# Side-chain replacements in a minibinder against a YlxP-like protein

The target is a YlxP-like protein: MYTETAVFDLLLPGDSRSLKQKRSYVRPIIAMLKKYEVSVAEVGFHDLHGRAQIGVAAVAAEPSQARAVVDTCEHQVAGRPEVELLSVKRRLYGEDD

The starting minibinder is: SNRLTAEEYAEIFKVIVDAFMKLLKRKGEKAKESAEGLADYIDLLVKTFKMMAKIGRIMLAES

Predicted complex (target, then binder):
């Protein structure tokens, strides 16, 4: 059993000047990611309206399957024109250390 | 640095736990079909909790 995680660090548009405006950019991203075989939530920068951190986790029997699901999530986030993907922090957890 | 803060690790751990709970829910629906299905589900439950504990320990060591 393998678990792939990713944390997407996002820069939001310059007109994101309130947490309400931030949610209008973040909620559609989370909804999009929920279409894949992942768990997803905002994991950081909760008090910042110009930034967001979104975490995903995929569990699969094989490491390539878990990686592929997260690769799809990364591709979809990177392709959204309204936000900039600043960094991705990925980790694979397996049965062996 | 690629390191996450302790608060970020805690939030990511919640996301990981949610992923495991969803897996257990899907597999638990088959567990009532046979004695073999129940045995398989118990094995998955043990493996899942061992994996969550292992990931938690790794995160604590890195935080």
């Amino acid at each position: 059993m393998y678990t792939e995680t990713a944390v997407f660090d996002l820069l939001l548009p310059g007109d994101s000047r309130s947490l309400k405006q931030k949610r209008s950019y973040v909620r559609p991203i989370i909804a999009m990611l929920k279409k894949y075989e992942v768990s997803v939530a905002e994991v950081g920068f909760h008090d910042l309206h110009g930034r967001a951190q979104i975490g995903v986790a995929a569990v699969a029997a094989e490491p390539s399957q878990a990686r592929a699901v997260v690769d799809t999530c990364e591709h979809q986030v990177a392709g959204r024109p309204e936000v900039e993907l600043l960094s991705v922090k990925r980790r694979l957890y397996g049965e062996d250390d | 640095s690629n390191r996450l803060t302790a608060e970020e690790y805690a939030e990511i751990f919640k996301v990981i736990v949610d992923a495991f709970m969803k897996l257990l829910k899907r597999k638990g629906e088959k567990a009532k079909e046979s004695a073999e299905g129940l045995a398989d589900y118990i094995d998955l439950l043990v493996k899942t909790f061992k994996m969550m504990a292992k990931i938690g320990r790794i995160m604590l060591a890195e935080s």

All structures and binding effects here are computed rather than measured.

## 1. I12T and D18I

With I12T and D18I, predicted association is less favorable than for the starting design, which remains the baseline. On binder helix 1, I12 rests against target T5, whereas threonine only grazes target V7 and V43. I18 still touches target S39 but lacks the aspartate's hydrogen bond, and binder I16 loses target T3. Either replacement could be responsible.

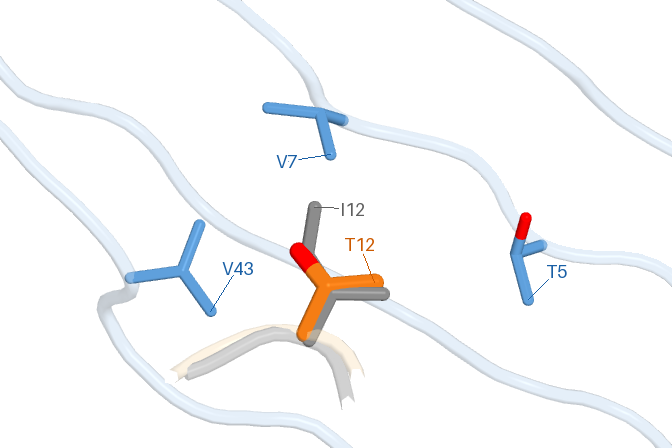
I12T near target T5, V7 and V43, with the old side chain gray, the new one orange and target residues blue. In every panel, a dashed line is a polar contact in that particular model; the description keeps to bonds found in a majority of the models.

## 2. S1A and E62I

For the S1A and E62I mutant, the result is a large loss in predicted binding. In the baseline, the binder's terminal S1 hardly reaches target K89, while E62 on helix 2 forms a salt bridge with target R91. Removing that charge pair is the likelier cause, but the mutant cannot be placed reliably on the target.

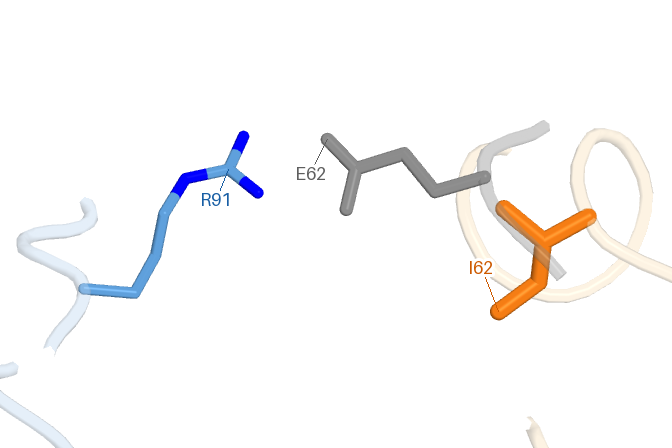
E62I beside target R91, with the mutant overlaid on the baseline pose.

## 3. F20H and T48S

F20H with T48S improves modelled target engagement. On helix 1, F20 lies against target M1 and V59. Histidine keeps V59 and adds a hydrogen bond to target T3, suggesting that a polar ring suits this spot. On helix 2, S48 makes fuller contact with target M1 than threonine does. Binder L44 and M51 also gain M1, and M51 gains target Y2. Both replacements enter the baseline, their separate contributions unknown.

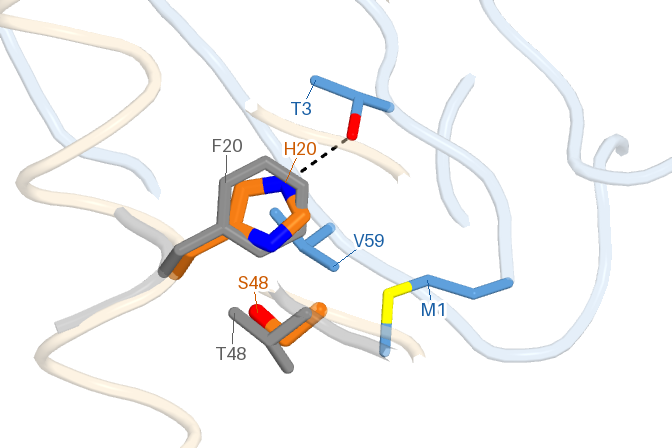
F20H and T48S with target M1, T3 and V59.

## 4. I12L and L44A

According to the model, I12L with L44A likely enhances binding. Binder I12, which in this baseline contacts target V7 and V43, becomes a leucine against T5 and V7. Moving the branch outward may fit this strand better. On helix 2, A44 largely lets go of target M1, but binder K47 picks it up, and binder L4 gains target V7. Both replacements are carried forward.

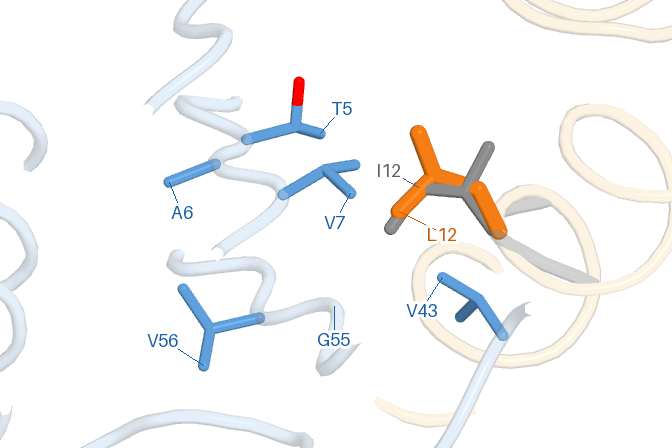
I12L among target T5, V7, V43 and neighboring residues.

## 5. N2I and L12F

Combining N2I and L12F hurts predicted binding. In the binder's opening loop, I2 spreads across target V7, D9 and S87 through K89, but cannot make the asparagine's hydrogen bond to the target R90 backbone. F12 extends leucine's contacts to target A6, V43 and G55. Meanwhile, binder R3 and E8 lose their hydrogen bonds to target K89 and Q53. The broader packing apparently does not repay those polar losses.

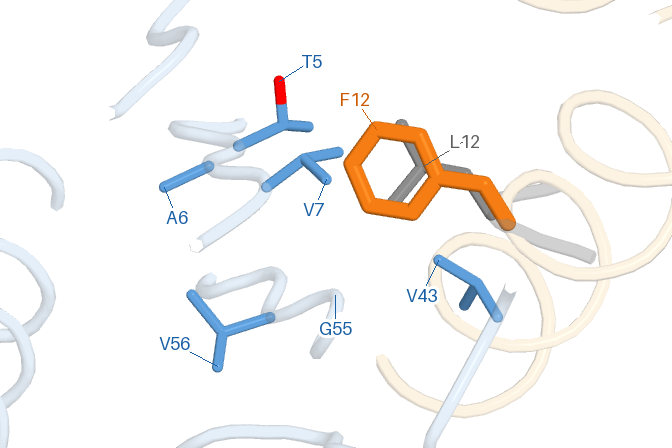
L12F with target T5, A6, V7, V43 and G55.

## 6. L23Y and S48L

L23Y and S48L are expected to lower affinity. Binder L23 only brushes target M1 and V59, whereas tyrosine settles against both and A60. On helix 2, L48 firms up a marginal contact with target M1. However, binder R3 loses its hydrogen bond to target K89, and L12 loses target T5. Extra bulk here may shift the binder off its other contacts.

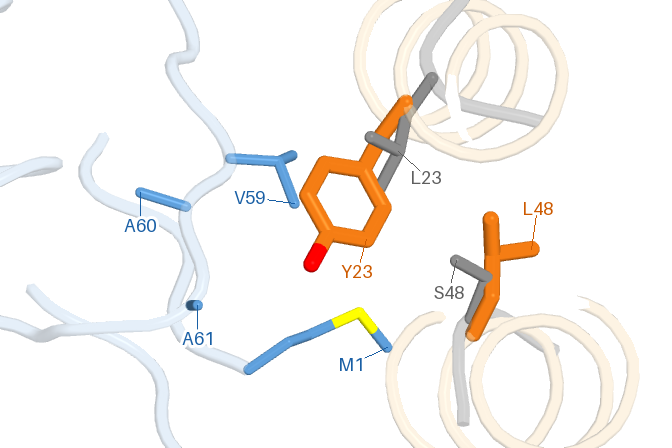
L23Y and S48L near target M1, V59, A60 and A61.

## 7. E7R and V15Y

For the binder carrying E7R and V15Y, predicted association is strongly disfavored relative to the baseline. Binder position 7 stays peripheral, skimming target H46 instead of V43. V15, on helix 1, nestles against target S39, A41 and V56. Tyrosine keeps A41, reaches V43 and has a backbone hydrogen bond to S39, but loses V56, while binder L12 loses target V7. The ring may be too large for this site.

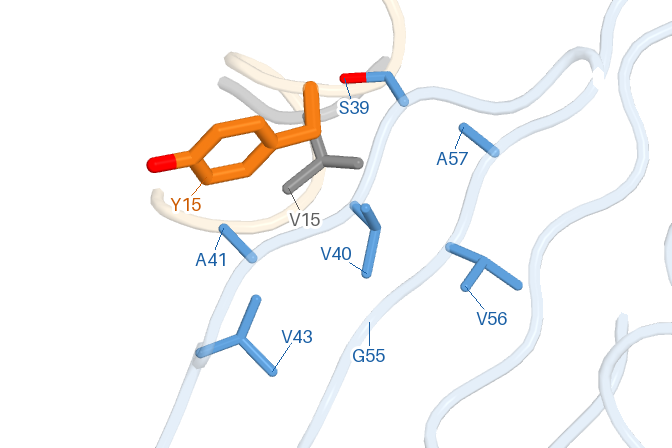
V15Y with target S39, A41, V43 and V56.

## 8. E7V and V15S

The computed result for E7V with V15S is a large loss of binding. Neither new side chain holds a consistent target contact, and binder L4 and E8 lose target V7 and Q53. Since E7 makes little contact in the baseline, the likelier problem is exchanging V15's nonpolar packing for a small hydroxyl side chain.

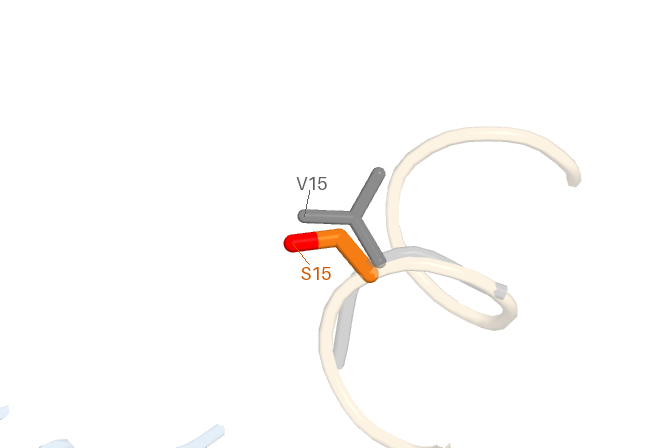
V15S with the baseline binder overlaid on the mutant pose and no target residue near enough to draw.

## 9. V15L and I16V

With V15L and I16V, modelled engagement is comparable to the baseline. L15 keeps target S39 and A41 and trades V56 for V40 and G55. Next door, the shorter V16 touches target T3 instead of T5. This face of helix 1 seems to tolerate modest reshaping while it stays aliphatic. Neither replacement is carried forward.

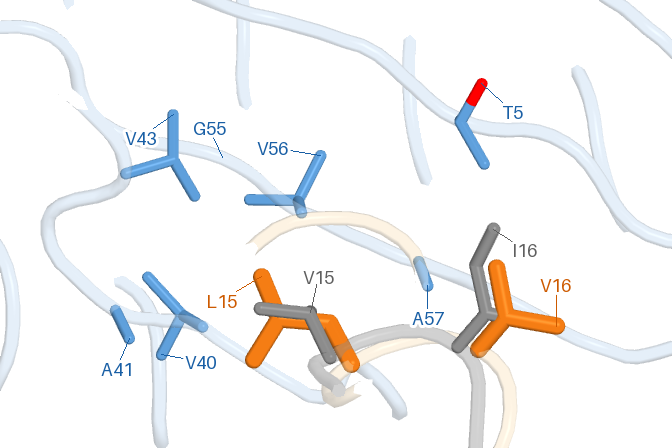
V15L and I16V with target T5, V40, A41, G55 and V56.

## 10. E8V and V15H

The model suggests that E8V with V15H likely diminishes binding. On helix 1, V8 touches target V43 but cannot reproduce the glutamate's hydrogen bond to target Q53. H15 gains a hydrogen bond to target S39 while losing V56. The backbone hydrogen bonds from binder R3 to target K89 and binder A19 to S39 also disappear, so the new bond probably fails to cover the losses.

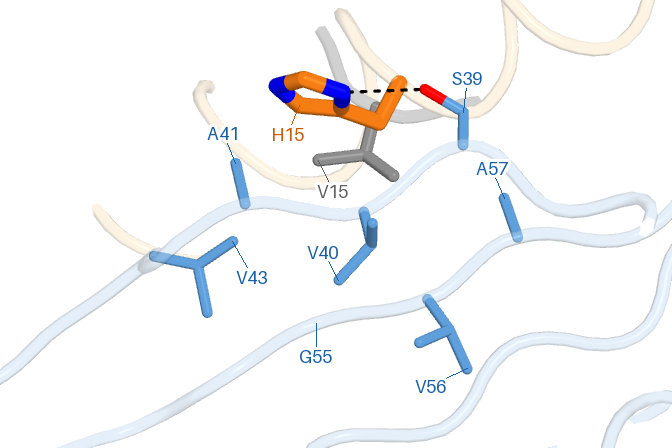
V15H with target S39, A41 and V56.

## 11. L4K and A19E

L4K with A19E badly hurts predicted binding. The binder's loop residue L4 covers target V7, while lysine finds no lasting partner. On helix 1, A19 sits against target A57 and has a backbone hydrogen bond to S39. Glutamate merely touches S39, and binder D18 and R3 lose their hydrogen bonds too. Long, charged side chains plausibly fit poorly at one or both sites.

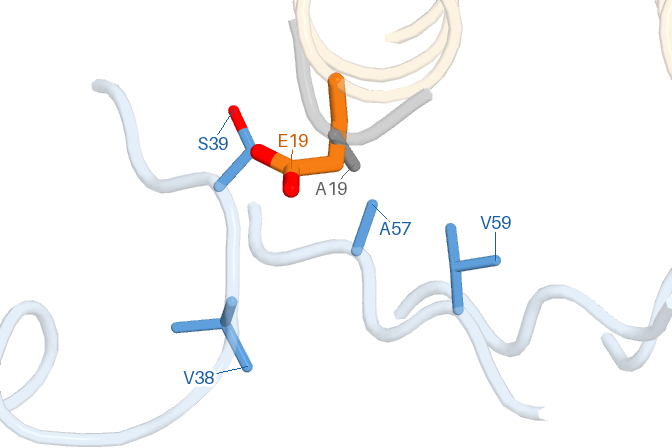
A19E with target V38, S39, A57 and V59.

## 12. L12Y and M51F

L12Y and M51F are expected to lower affinity sharply. In the baseline, L12 lies on target T5 and V7, and M51 on helix 2 contacts target M1, Y2, T3 and E95. Rigid rings may not fit where these flexible side chains do, but the mutant has no dependable bound structure to show what happens.

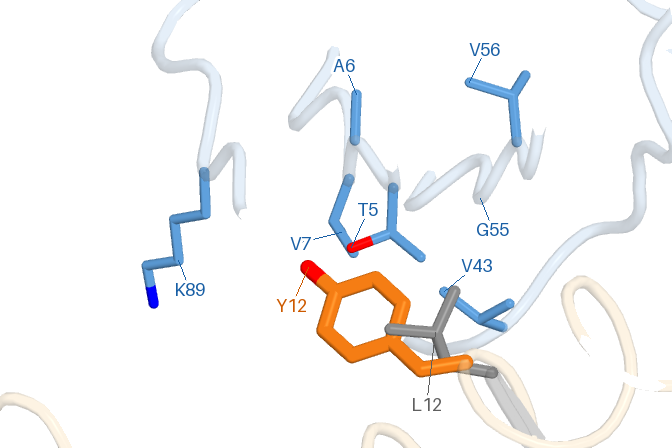
L12Y overlaid on the baseline pose, near target T5, V7, V43 and K89.

## 13. V15T and A44Y

With V15T and A44Y, predicted association is disfavored relative to the baseline. T15 touches target S39 and V40 but gives up A41 and V56. Y44 reaches target M1 more fully than alanine, while binder N2 loses target K89. Threonine is nearly valine's shape, so its polarity is a reasonable suspect, although the tyrosine's bulk could also matter.

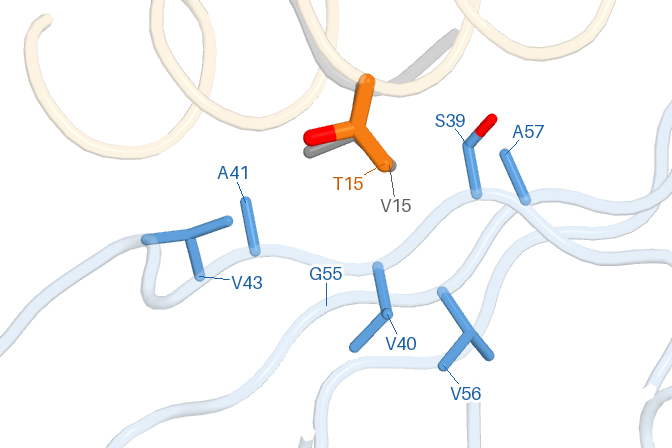
V15T with target S39, V40, A41 and V56.

## 14. E11Y and I58V

For E11Y with I58V, computed binding is on par with the baseline. On helix 1, Y11 keeps target V43 and adds H46. On helix 2, shortening I58 leaves only glancing contact with target Y93 and R91. A gain and a loss may cancel, or both may be unimportant. The baseline is unchanged.

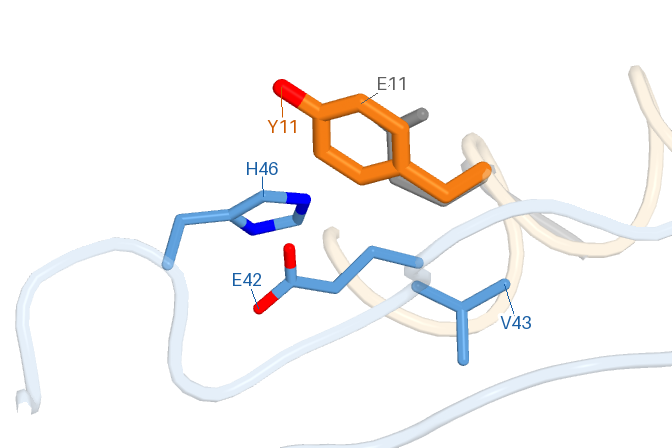
E11Y with target E42, V43 and H46.

## 15. M51L and I55F

M51L with I55F reduces modelled engagement. L51 keeps target T3 and gains Y93, but loses methionine's contacts with M1, Y2 and E95. One helical turn along, F55 holds target Y93 but drops T3. Helix 2 thus covers less of the target's N-terminus, which a long, unbranched methionine may be better shaped to reach.

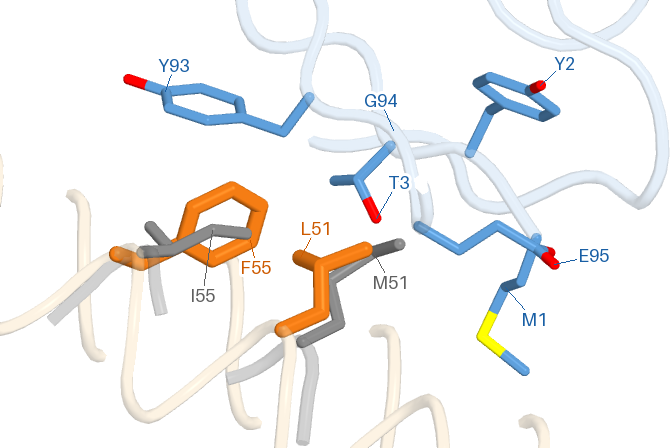
M51L and I55F with target M1, Y2, T3, Y93 and E95.

## 16. E11T and I16Q

E11T and I16Q are expected to weaken affinity greatly. Local contacts do not explain this, since T11 still touches target V43 and Q16 still touches target T5. Elsewhere, contacts rearrange, with binder L4 losing target V7 and E8 losing its hydrogen bond to target Q53. One possible cost is burying glutamine's amide without a partner.

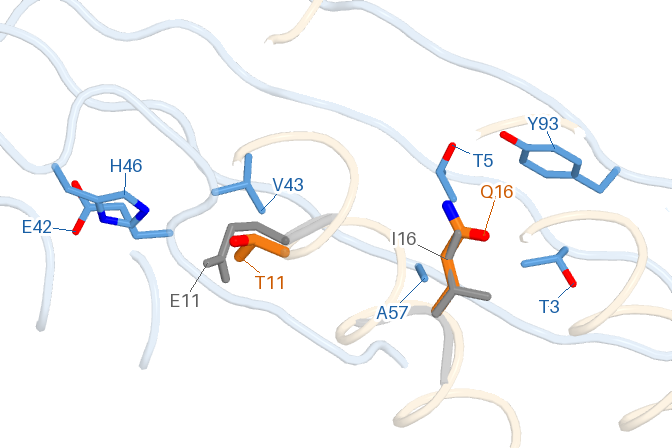
I16Q and E11T with target T3, T5, V43 and H46.

## What the target wants from a binder

The best design is mutant 4, carrying I12L, F20H, L44A and T48S, with far better predicted binding than the start: SNRLTAEEYAELFKVIVDAHMKLLKRKGEKAKESAEGLADYIDALVKSFKMMAKIGRIMLAES

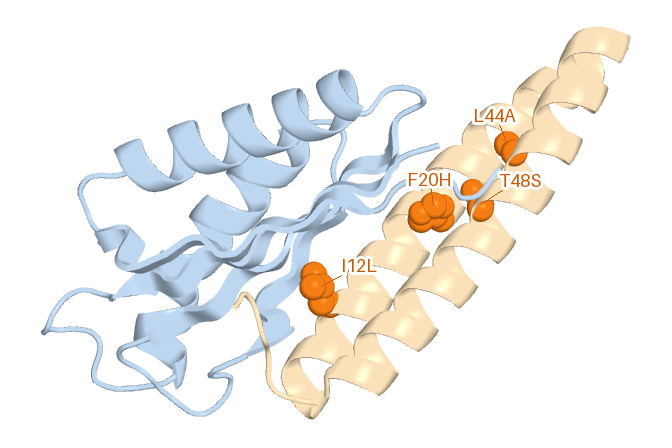
The whole final complex, with the target pale blue, the binder pale orange and side chains that differ from the start as orange spheres.

Because the replacements come in pairs, individual preferences are inferences. The predictions favor an aliphatic face on binder helix 1 against the target's strands: leucine at 12, valine or leucine at 15, isoleucine or valine at 16, and a small alanine at 19. Around it, they favor hydrogen bonds from binder E8, D18 and H20 to target Q53, S39 and T3, respectively. In the binder's loop, N2 and R3 hold target R90 and K89 through hydrogen bonds, and nonpolar L4 covers target V7.

On helix 2, the predictions favor small residues at 44 and 48, flexible M51 at the target's N-terminus, aliphatic I55 against target Y93, and acidic E62 opposite target R91.

They disfavor designs with aromatic rings at binder positions 12 or 15, polar or charged groups on the aliphatic face, or extra packing that comes at the expense of existing hydrogen bonds.